# Substitutions in a minibinder against ThiS

The binder covered a patch of the sulfur carrier protein ThiS where hydrophobic side chains from strands and loops lay among charged residues, with a short helix at one edge. All structures and binding effects described here were predicted by computation, and none was measured in a laboratory.

Target sequence: MGFAGAGVAHNLQRFRCEPAISDNGRMNIQLNGEPRTLPASATLLDLLAAEQLLQRRVAVEVNGEIVSRSRHAEHVLAEGDVVEIVHALGGG

Starting binder, 64 residues: SPSLEELEELFLEAAEILEDVIKELKALGGKEGSPEYKEAMRKIDKLMEYLKTLIIQRKEKELA

Folding the sequences together gives this model.
């Protein structure tokens, strides 16, 4: 039978309220300085779709590195990523 | 790291957005204290930093 060596850390985490949707493979990122929850393994393209920016000219930076439009569909986001999206108001 | 072709793509994308944000700023003329004006200025600053970074990265690739 296994040992209970990890039980203490697990007990501390039991005091945290889990969001109702996070157990379905959700992750949290920062988007333009605000928390944002996405499905796990969401790409930058998925994020842009959720923000209704797919048809807009955007500049996207992840963790300080600019990501070209041609790479948005393949750039998989990770928990804790810091994302900045820059676009003009009302236009593209 | 990005290829030379990708750096050119990024530069053009950032430059086009910069043009759009400058138009946004001009449309806000005389409203320098407004949140909209301050946000437009922040976007310009950020895009200028992107462009500077891309120029440096391109020069580093051309020297390699």
């Amino acid at each position: 039978m296994g040992f209970a060596g990890a039980g203490v850390a697990h007990n501390l985490q039991r005091f945290r309220c889990e969001p109702a949707i996070s157990d379905n493979g959700r992750m949290n990122i920062q988007l333009n300085g605000e928390p944002r929850t996405l499905p796990a393994s969401a790409t930058l393209l998925d994020l842009l779709a959720a923000e209704q920016l797919l048809q807009r000219r955007v500049a996207v930076e992840v963790n300080g590195e600019i990501v070209s439009r041609s790479r948005h569909a393949e750039h998989v986001l990770a928990e804790g990523d810091v994302v900045e999206i820059v676009h003009a108001l009302g236009g593209g | 790291s990005p290829s030379l072709e990708e750096l050119e793509e990024l530069f053009l994308e950032a430059a086009e957005i910069l043009e759009d944000v400058i138009k946004e700023l001009k449309a806000l003329g005389g409203k320098e204290g407004s949140p909209e004006y301050k946000e437009a200025m922040r976007k310009i600053d950020k895009l200028m930093e992107y462009l500077k970074t891309l120029i440096i990265q391109r020069k580093e690739k051309e020297l390699a």

The target's A59, I66 and V86 formed the hydrophobic middle of the patch, bordered by R57, E61, E84, the stretch from S68 to R71 and the loop from H87 to L89. The binder laid two helices across this surface. Each mutant was made from the best design so far, called the baseline, and compared with it.

## K43→Y

K43, in the binder's second helix, rested against the target's V86 and hydrogen-bonded to the backbone of H87. Predicted affinity following K43→Y turned out far lower.

Tyrosine touched the target's V86 and L89 but made no bond to H87, and the first helix lost contact with A59 and A88. A rigid ring probably could not replace a flexible amine directed at the backbone.

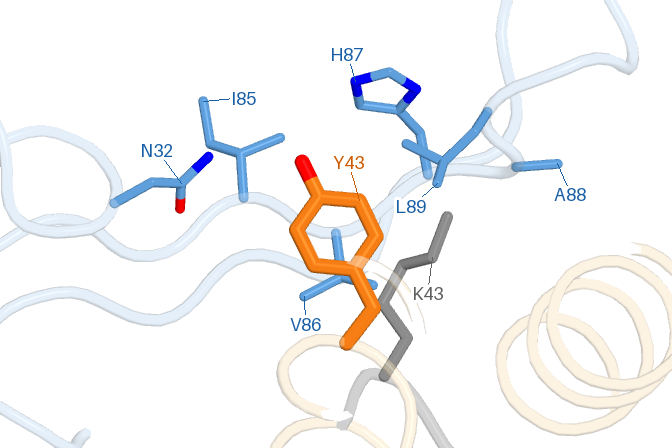
K43→Y beside the target's V86, H87 and L89, with the old side chain gray, the new one orange and target residues blue. Throughout, dashed lines are the polar contacts of just the one model drawn; the text counts only contacts that most of the models share.

## E24→L

E24, in the binder's first helix, lay against the target's L89 and hydrogen-bonded to its backbone. The E24→L variant was predicted to bind about as well as the baseline, and was not kept.

Leucine retained the side-chain contact without the hydrogen bond. Either that bond contributed little, or hydrophobic contact made up for it.

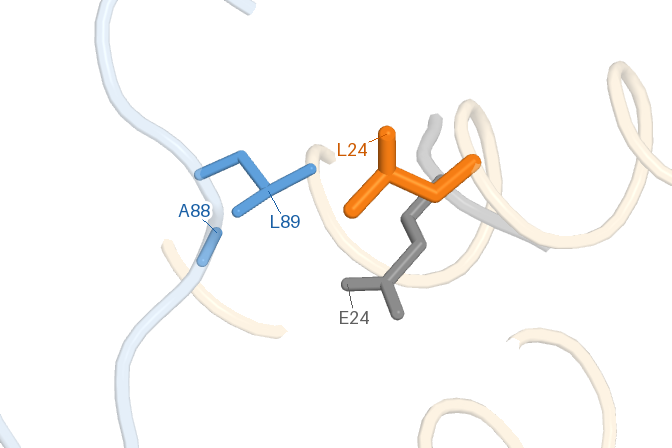
E24→L beside the target's A88 and L89.

## E6→W + L10→M

In the binder's first helix, E6 formed a salt bridge with the target's R71, while L10 touched I66 and S68. Once E6→W + L10→M was introduced, the modelled interaction weakened sharply.

Tryptophan settled against the target's S70, and methionine reached only S68. Losing the salt bridge, the I66 contact or both could have caused the drop.

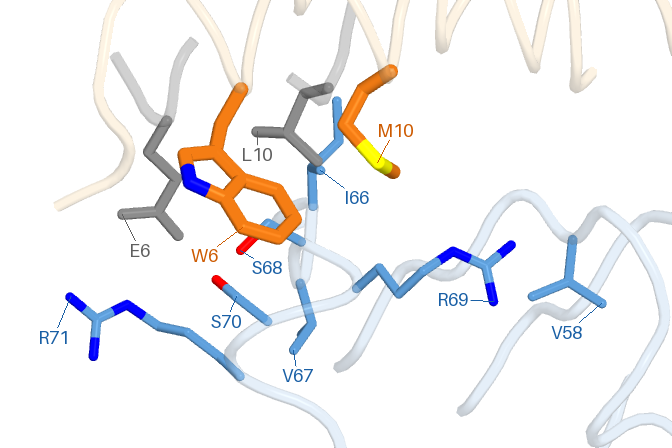
E6→W + L10→M near the target's I66, S68, S70 and R71.

## P35→E + Y50→F

In the binder's second helix, P35 had no lasting contact with ThiS, whereas Y50 lay over the target's A59, E61 and I66. In the predictions, the P35→E + Y50→F variant performed far worse than the baseline.

The glutamate stayed out of the interface, and phenylalanine kept tyrosine's partners while adding V86, so the contacts did not explain the result. The missing hydroxyl or an effect of position 35 on the fold may have mattered.

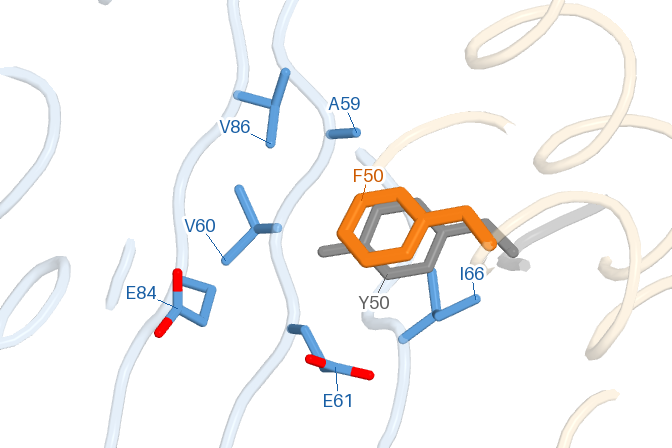
Y50→F among the target's A59, E61, I66 and V86.

## Y50→K

Lysine replaced the binder's Y50, whose ring covered the target's A59, E61 and I66. Computed affinity following Y50→K turned out much lower.

No reliable bound arrangement emerged. Although lysine could in principle pair with the target's E61, its thin, charged side chain was probably a poor cover for the neighbouring hydrophobic surface.

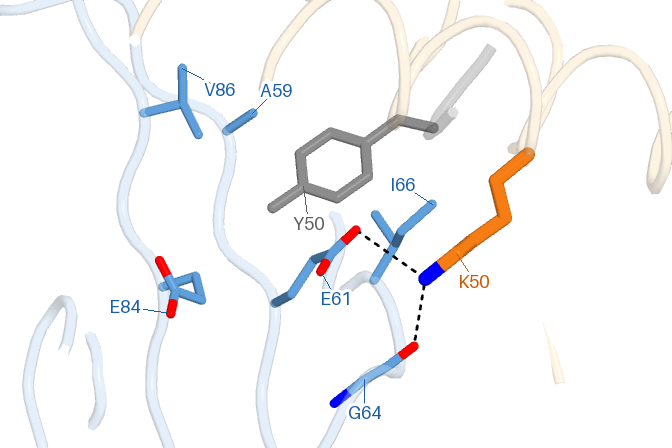
Y50→K with the target's A59, E61 and I66.

## E6→K

This substitution reversed the charge of the binder's E6, the salt-bridge partner of the target's R71. The E6→K variant was predicted to bind far worse.

Lysine only grazed the target's S68 and S70. Exchanging attraction to R71 for possible repulsion was the likely cause, which suggested that losing this glutamate had also hurt the earlier tryptophan mutant.

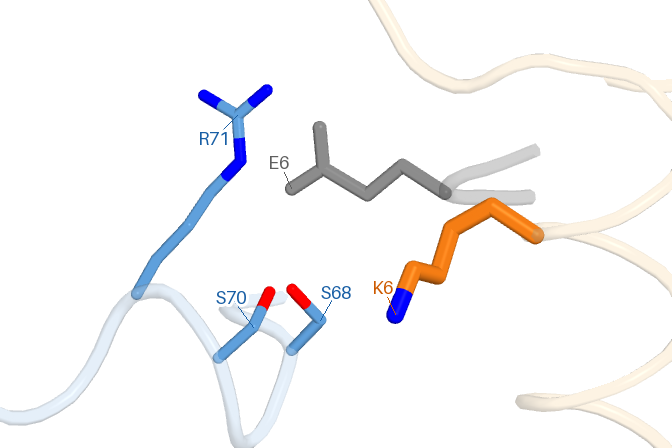
E6→K near the target's S68, S70 and R71.

## L10→R

The binder's L10 sat against the target's I66 and S68. Once L10→R was introduced, the predicted interaction strengthened, and this mutant became the baseline.

Arginine still touched the target's I66, while hydrogen-bonding to its backbone and forming a salt bridge with E65. Elsewhere, the binder's E13 gained contact with the target's S68 and R69, and I17 with V86, while the binder's E16, Y50 and L54 lost some packing. The gain may have come from the new polar contacts, the accompanying shift in packing, or both.

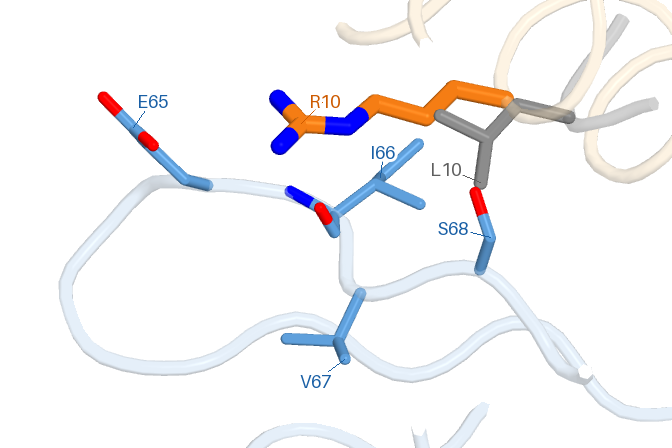
L10→R beside the target's E65, I66 and S68.

## A14→V

A14, in the binder's first helix, scarcely reached the target's I66. The A14→V variant performed better than the baseline in the predictions and was carried forward with R10.

Valine made full contact with I66, although the binder's E6 lost packing against the target's R71. The added methyl groups probably filled a small hydrophobic gap.

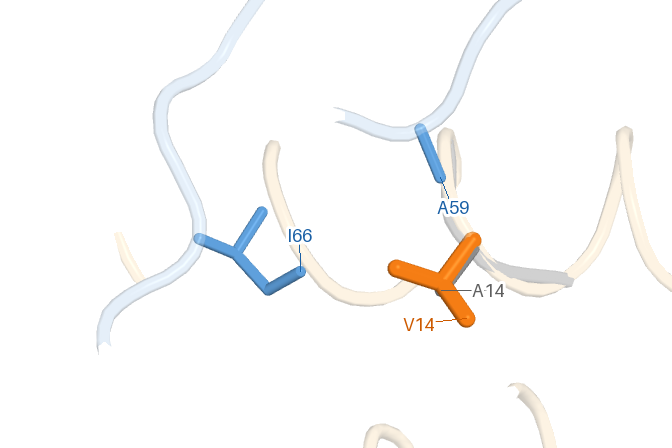
A14→V beside the target's A59 and I66.

## L47→P

L47, in the binder's second helix, leaned on the target's V86. Modelled affinity following L47→P turned out lower.

Proline still touched V86, but among other shifts the binder's K43 lost that contact and its I17 left the target's A59. Proline lacks the backbone hydrogen that a helix uses for bonding, so local distortion was a plausible cause.

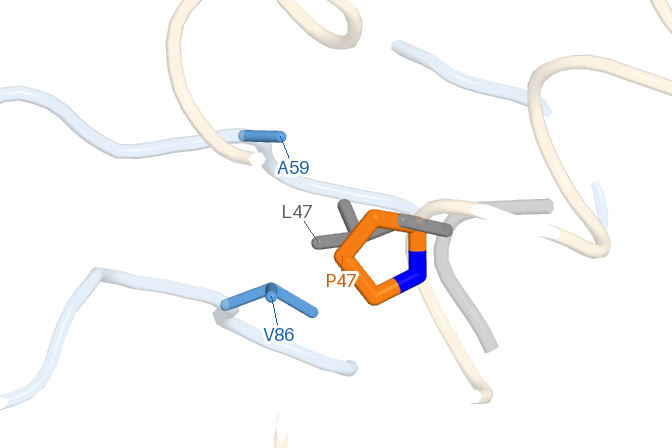
L47→P near the target's A59 and V86.

## E9→R + I17→V

In the binder's first helix, E9 touched the target's S68 and hydrogen-bonded to S70, while I17 nestled against R57, V58 and A59. The E9→R + I17→V variant was predicted to bind better, and both substitutions joined R10 and V14 in the baseline.

Arginine kept only the S68 contact. Valine held isoleucine's partners and added the target's V86, and the binder's E16 regained contact with R57. The smaller side chain may have let the helix sit more snugly, but neither substitution was tested alone.

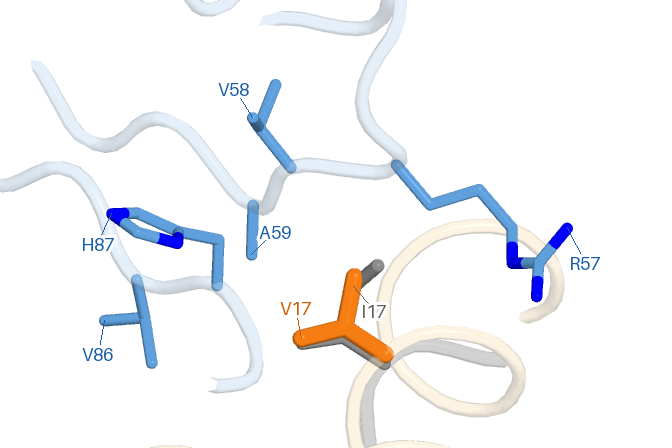
I17→V among the target's R57, V58, A59 and V86.

## L47→E

Glutamate replaced the binder's L47, which lay against the target's V86. Once L47→E was introduced, the computed interaction weakened greatly.

The mutant could not be placed on the target with confidence. Burying a carboxylate against hydrophobic surface would strip away its water with little in return, which probably explained the loss.

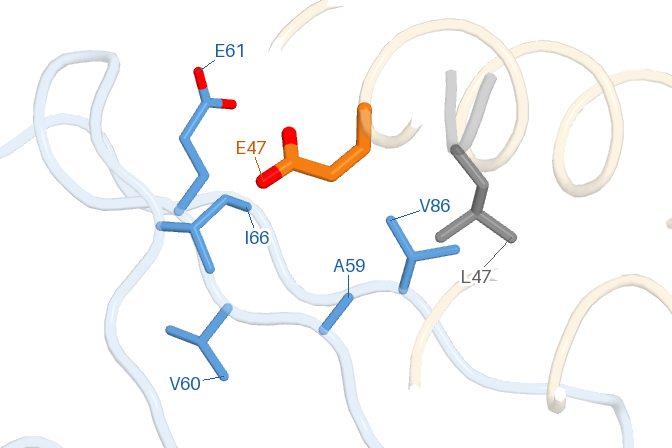
L47→E laid onto the baseline's pose, near the target's A59, E61 and V86.

## R10→F + D20→E

The binder's R10 touched the target's E65 and I66, forming a salt bridge with the former and a hydrogen bond to the latter's backbone. Further along the first helix, D20 paired with the target's R57. The R10→F + D20→E variant was predicted to perform worse than the baseline.

Phenylalanine touched only the target's S68, and the binder's V14 and V17 lost I66 and A59, respectively. Glutamate preserved the R57 salt bridge, which made the retreat of position 10 from I66 the likelier cause, though an unproven one.

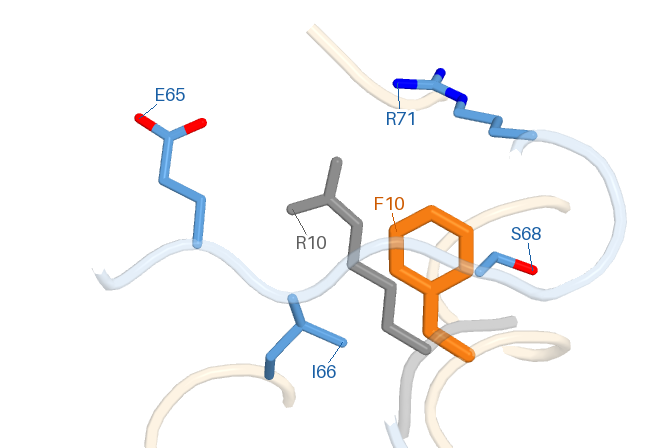
R10→F near the target's E65, I66 and S68.

## R10→M

Methionine replaced the binder's R10, which engaged the target's E65 and both the side chain and backbone of I66. Predicted affinity following R10→M turned out essentially unchanged, and arginine stayed.

Methionine lay against the target's I66 and S68 without arginine's polar bonds. The binder's V14 and V17 again lost some packing, but its T53 reached I66 and its R42 paired with the target's E84. The E65 salt bridge thus appeared replaceable when a flexible side chain held I66 and other contacts adjusted.

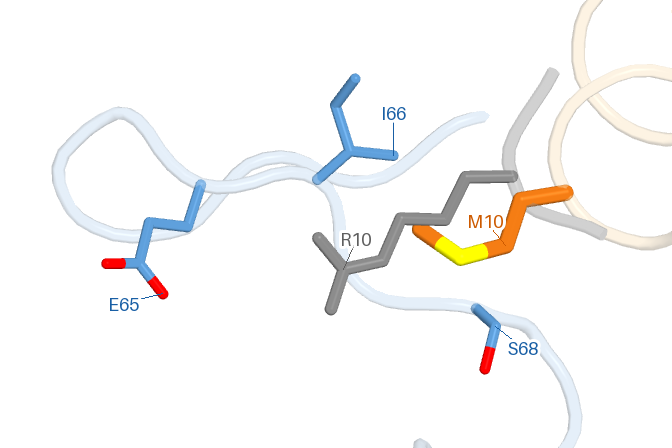
R10→M beside the target's E65, I66 and S68.

## E6→W + K43→W

The binder's E6 hydrogen-bonded to the target's S68 and paired with R71, while its K43 touched V86 and bonded to the H87 backbone. The E6→W + K43→W variant bound far worse in the predictions.

No dependable pose was obtained, so new contacts could not be assigned. Single substitutions at both positions had already been costly, and either tryptophan might have sufficed.

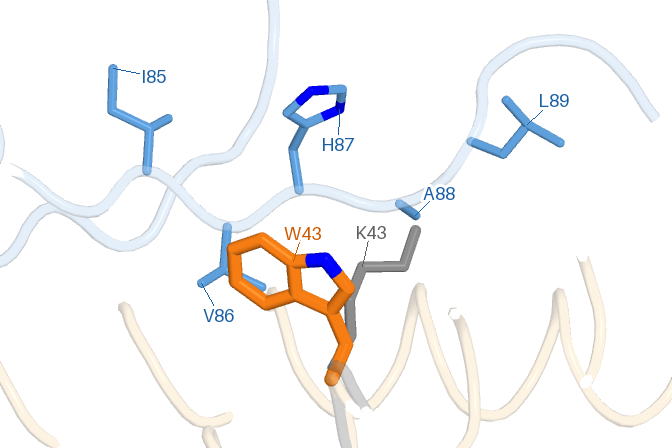
K43→W laid onto the baseline's pose, near the target's V86, H87 and L89.

## E16→D

E16, in the binder's first helix, ran alongside the target's R57. Once E16→D was introduced, the modelled interaction persisted much as before, and the baseline kept glutamate.

The shorter aspartate only brushed R57. This contact probably mattered little, perhaps because the binder's D20 already supplied a salt bridge to that arginine.

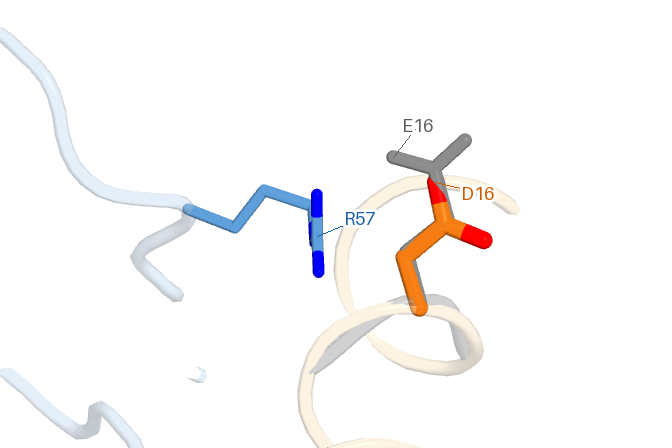
E16→D beside the target's R57.

## K43→T + L47→F

The binder's K43 and L47, a helical turn apart, both touched the target's V86, and the lysine also bonded to the H87 backbone. The K43→T + L47→F variant was computed to perform far worse than the baseline.

Both new residues touched V86, and phenylalanine also reached the target's A59, but the H87 bond disappeared. That loss echoed K43→Y, although crowding by the larger ring could also have contributed.

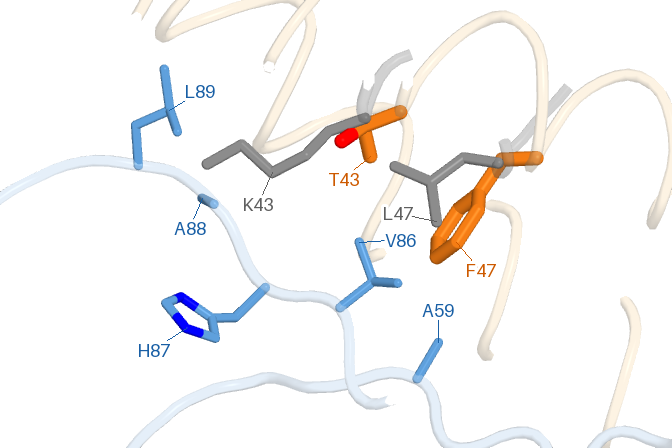
K43→T + L47→F near the target's A59, V86 and H87.

## K43→F

Phenylalanine replaced the binder's K43, which lay across the target's V86 to reach the backbone of H87. Expected affinity following K43→F turned out far lower.

The modelled complex was too uncertain to interpret. Phenylalanine's side chain cannot donate a hydrogen bond, so the result fitted the inference that this position depended on its link to the target's backbone.

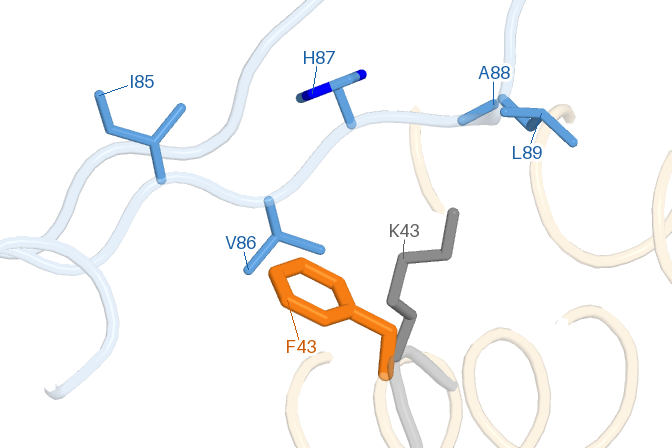
K43→F laid onto the baseline's pose, beside the target's V86, H87 and A88.

## P2→Y + R10→L

P2, in the binder's N-terminal loop, just skimmed the target's E65, while R10 held E65 and I66 through packing and polar bonds. The P2→Y + R10→L variant was predicted to bind about as well as the baseline, and was not adopted.

Tyrosine hydrogen-bonded to the backbone of the target's I66 and S68 and lay against S68 and R71. Leucine touched I66 and S68, as in the starting design. The tyrosine's contacts may have offset the loss of arginine, but the effects were not separated.

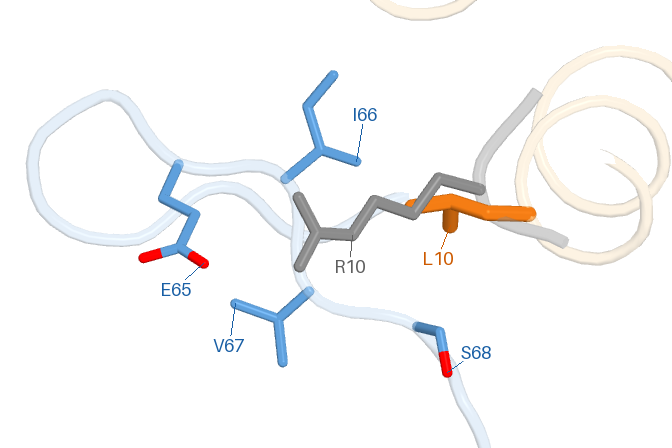
R10→L beside the target's E65, I66 and S68.

## R9→H + V14→W

The binder's R9 touched the target's S68, and its V14 touched I66. Once R9→H + V14→W was introduced, the predicted interaction weakened severely.

Histidine made no consistent contact. Tryptophan reached the target's A59 and I66, while the binder's R10 lost packing against E65. The indole may have been too large for a space that suited valine, though the change at position 9 could have shared the blame.

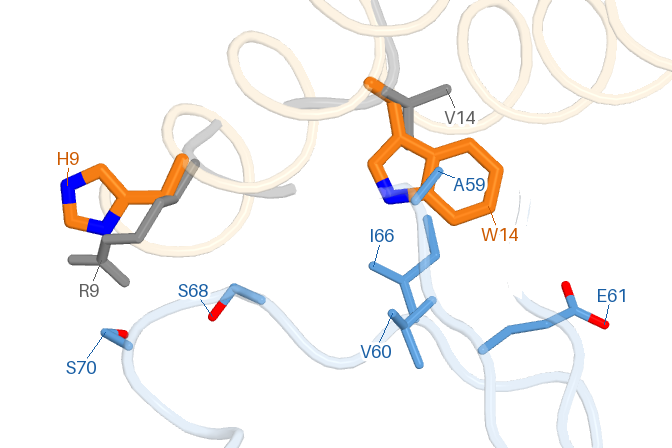
R9→H + V14→W near the target's A59, I66, S68 and S70.

## The best design and what ThiS favoured

The best design carried E9→R + L10→R + A14→V + I17→V. It was predicted to bind far better than the starting binder, and its interface was modelled with confidence.

Final sequence: SPSLEELERRFLEVAEVLEDVIKELKALGGKEGSPEYKEAMRKIDKLMEYLKTLIIQRKEKELA

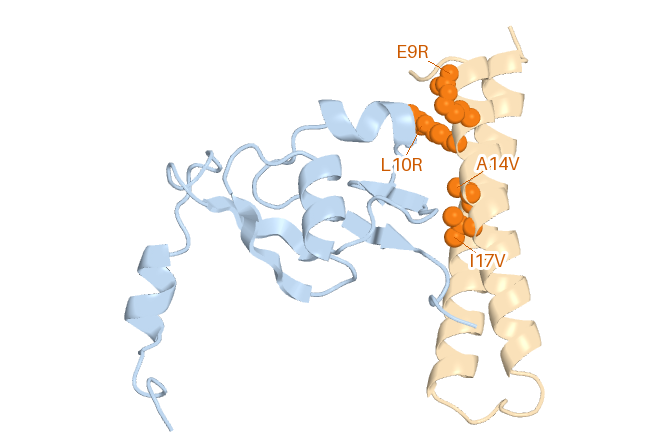
The whole final complex, with the target pale blue, the binder pale orange and the side chains that differ from the start as orange spheres.

On the binder's first helix, the predictions favoured glutamate at position 6, facing the target's R71, and a long, flexible side chain at position 10 that stayed on I66. Arginine and methionine served about equally there. Compact hydrophobic residues suited the middle of the patch: valine at 14 against the target's I66, and valine at 17 against A59 and V86, the latter supported only together with R9. At the rim, the binder's E16 tolerated shortening and its E24 tolerated leucine.

On the second helix, the predictions favoured lysine at 43 for its bond to the target's H87 backbone, leucine at 47 on V86, and tyrosine at 50, which in the final design covered I66 and hydrogen-bonded to E61.

They argued against a positive charge at binder position 6, aromatic rings at 43, proline or glutamate at 47, and lysine at 50. Tryptophan at 6 or 14, threonine at 43 and phenylalanine at 10, 47 or 50 were also suspect, though seen only in double mutants. Overall, predicted binding was best when closely fitting side chains covered the hydrophobic middle and the binder's E6 and K43 kept their polar contacts on either side.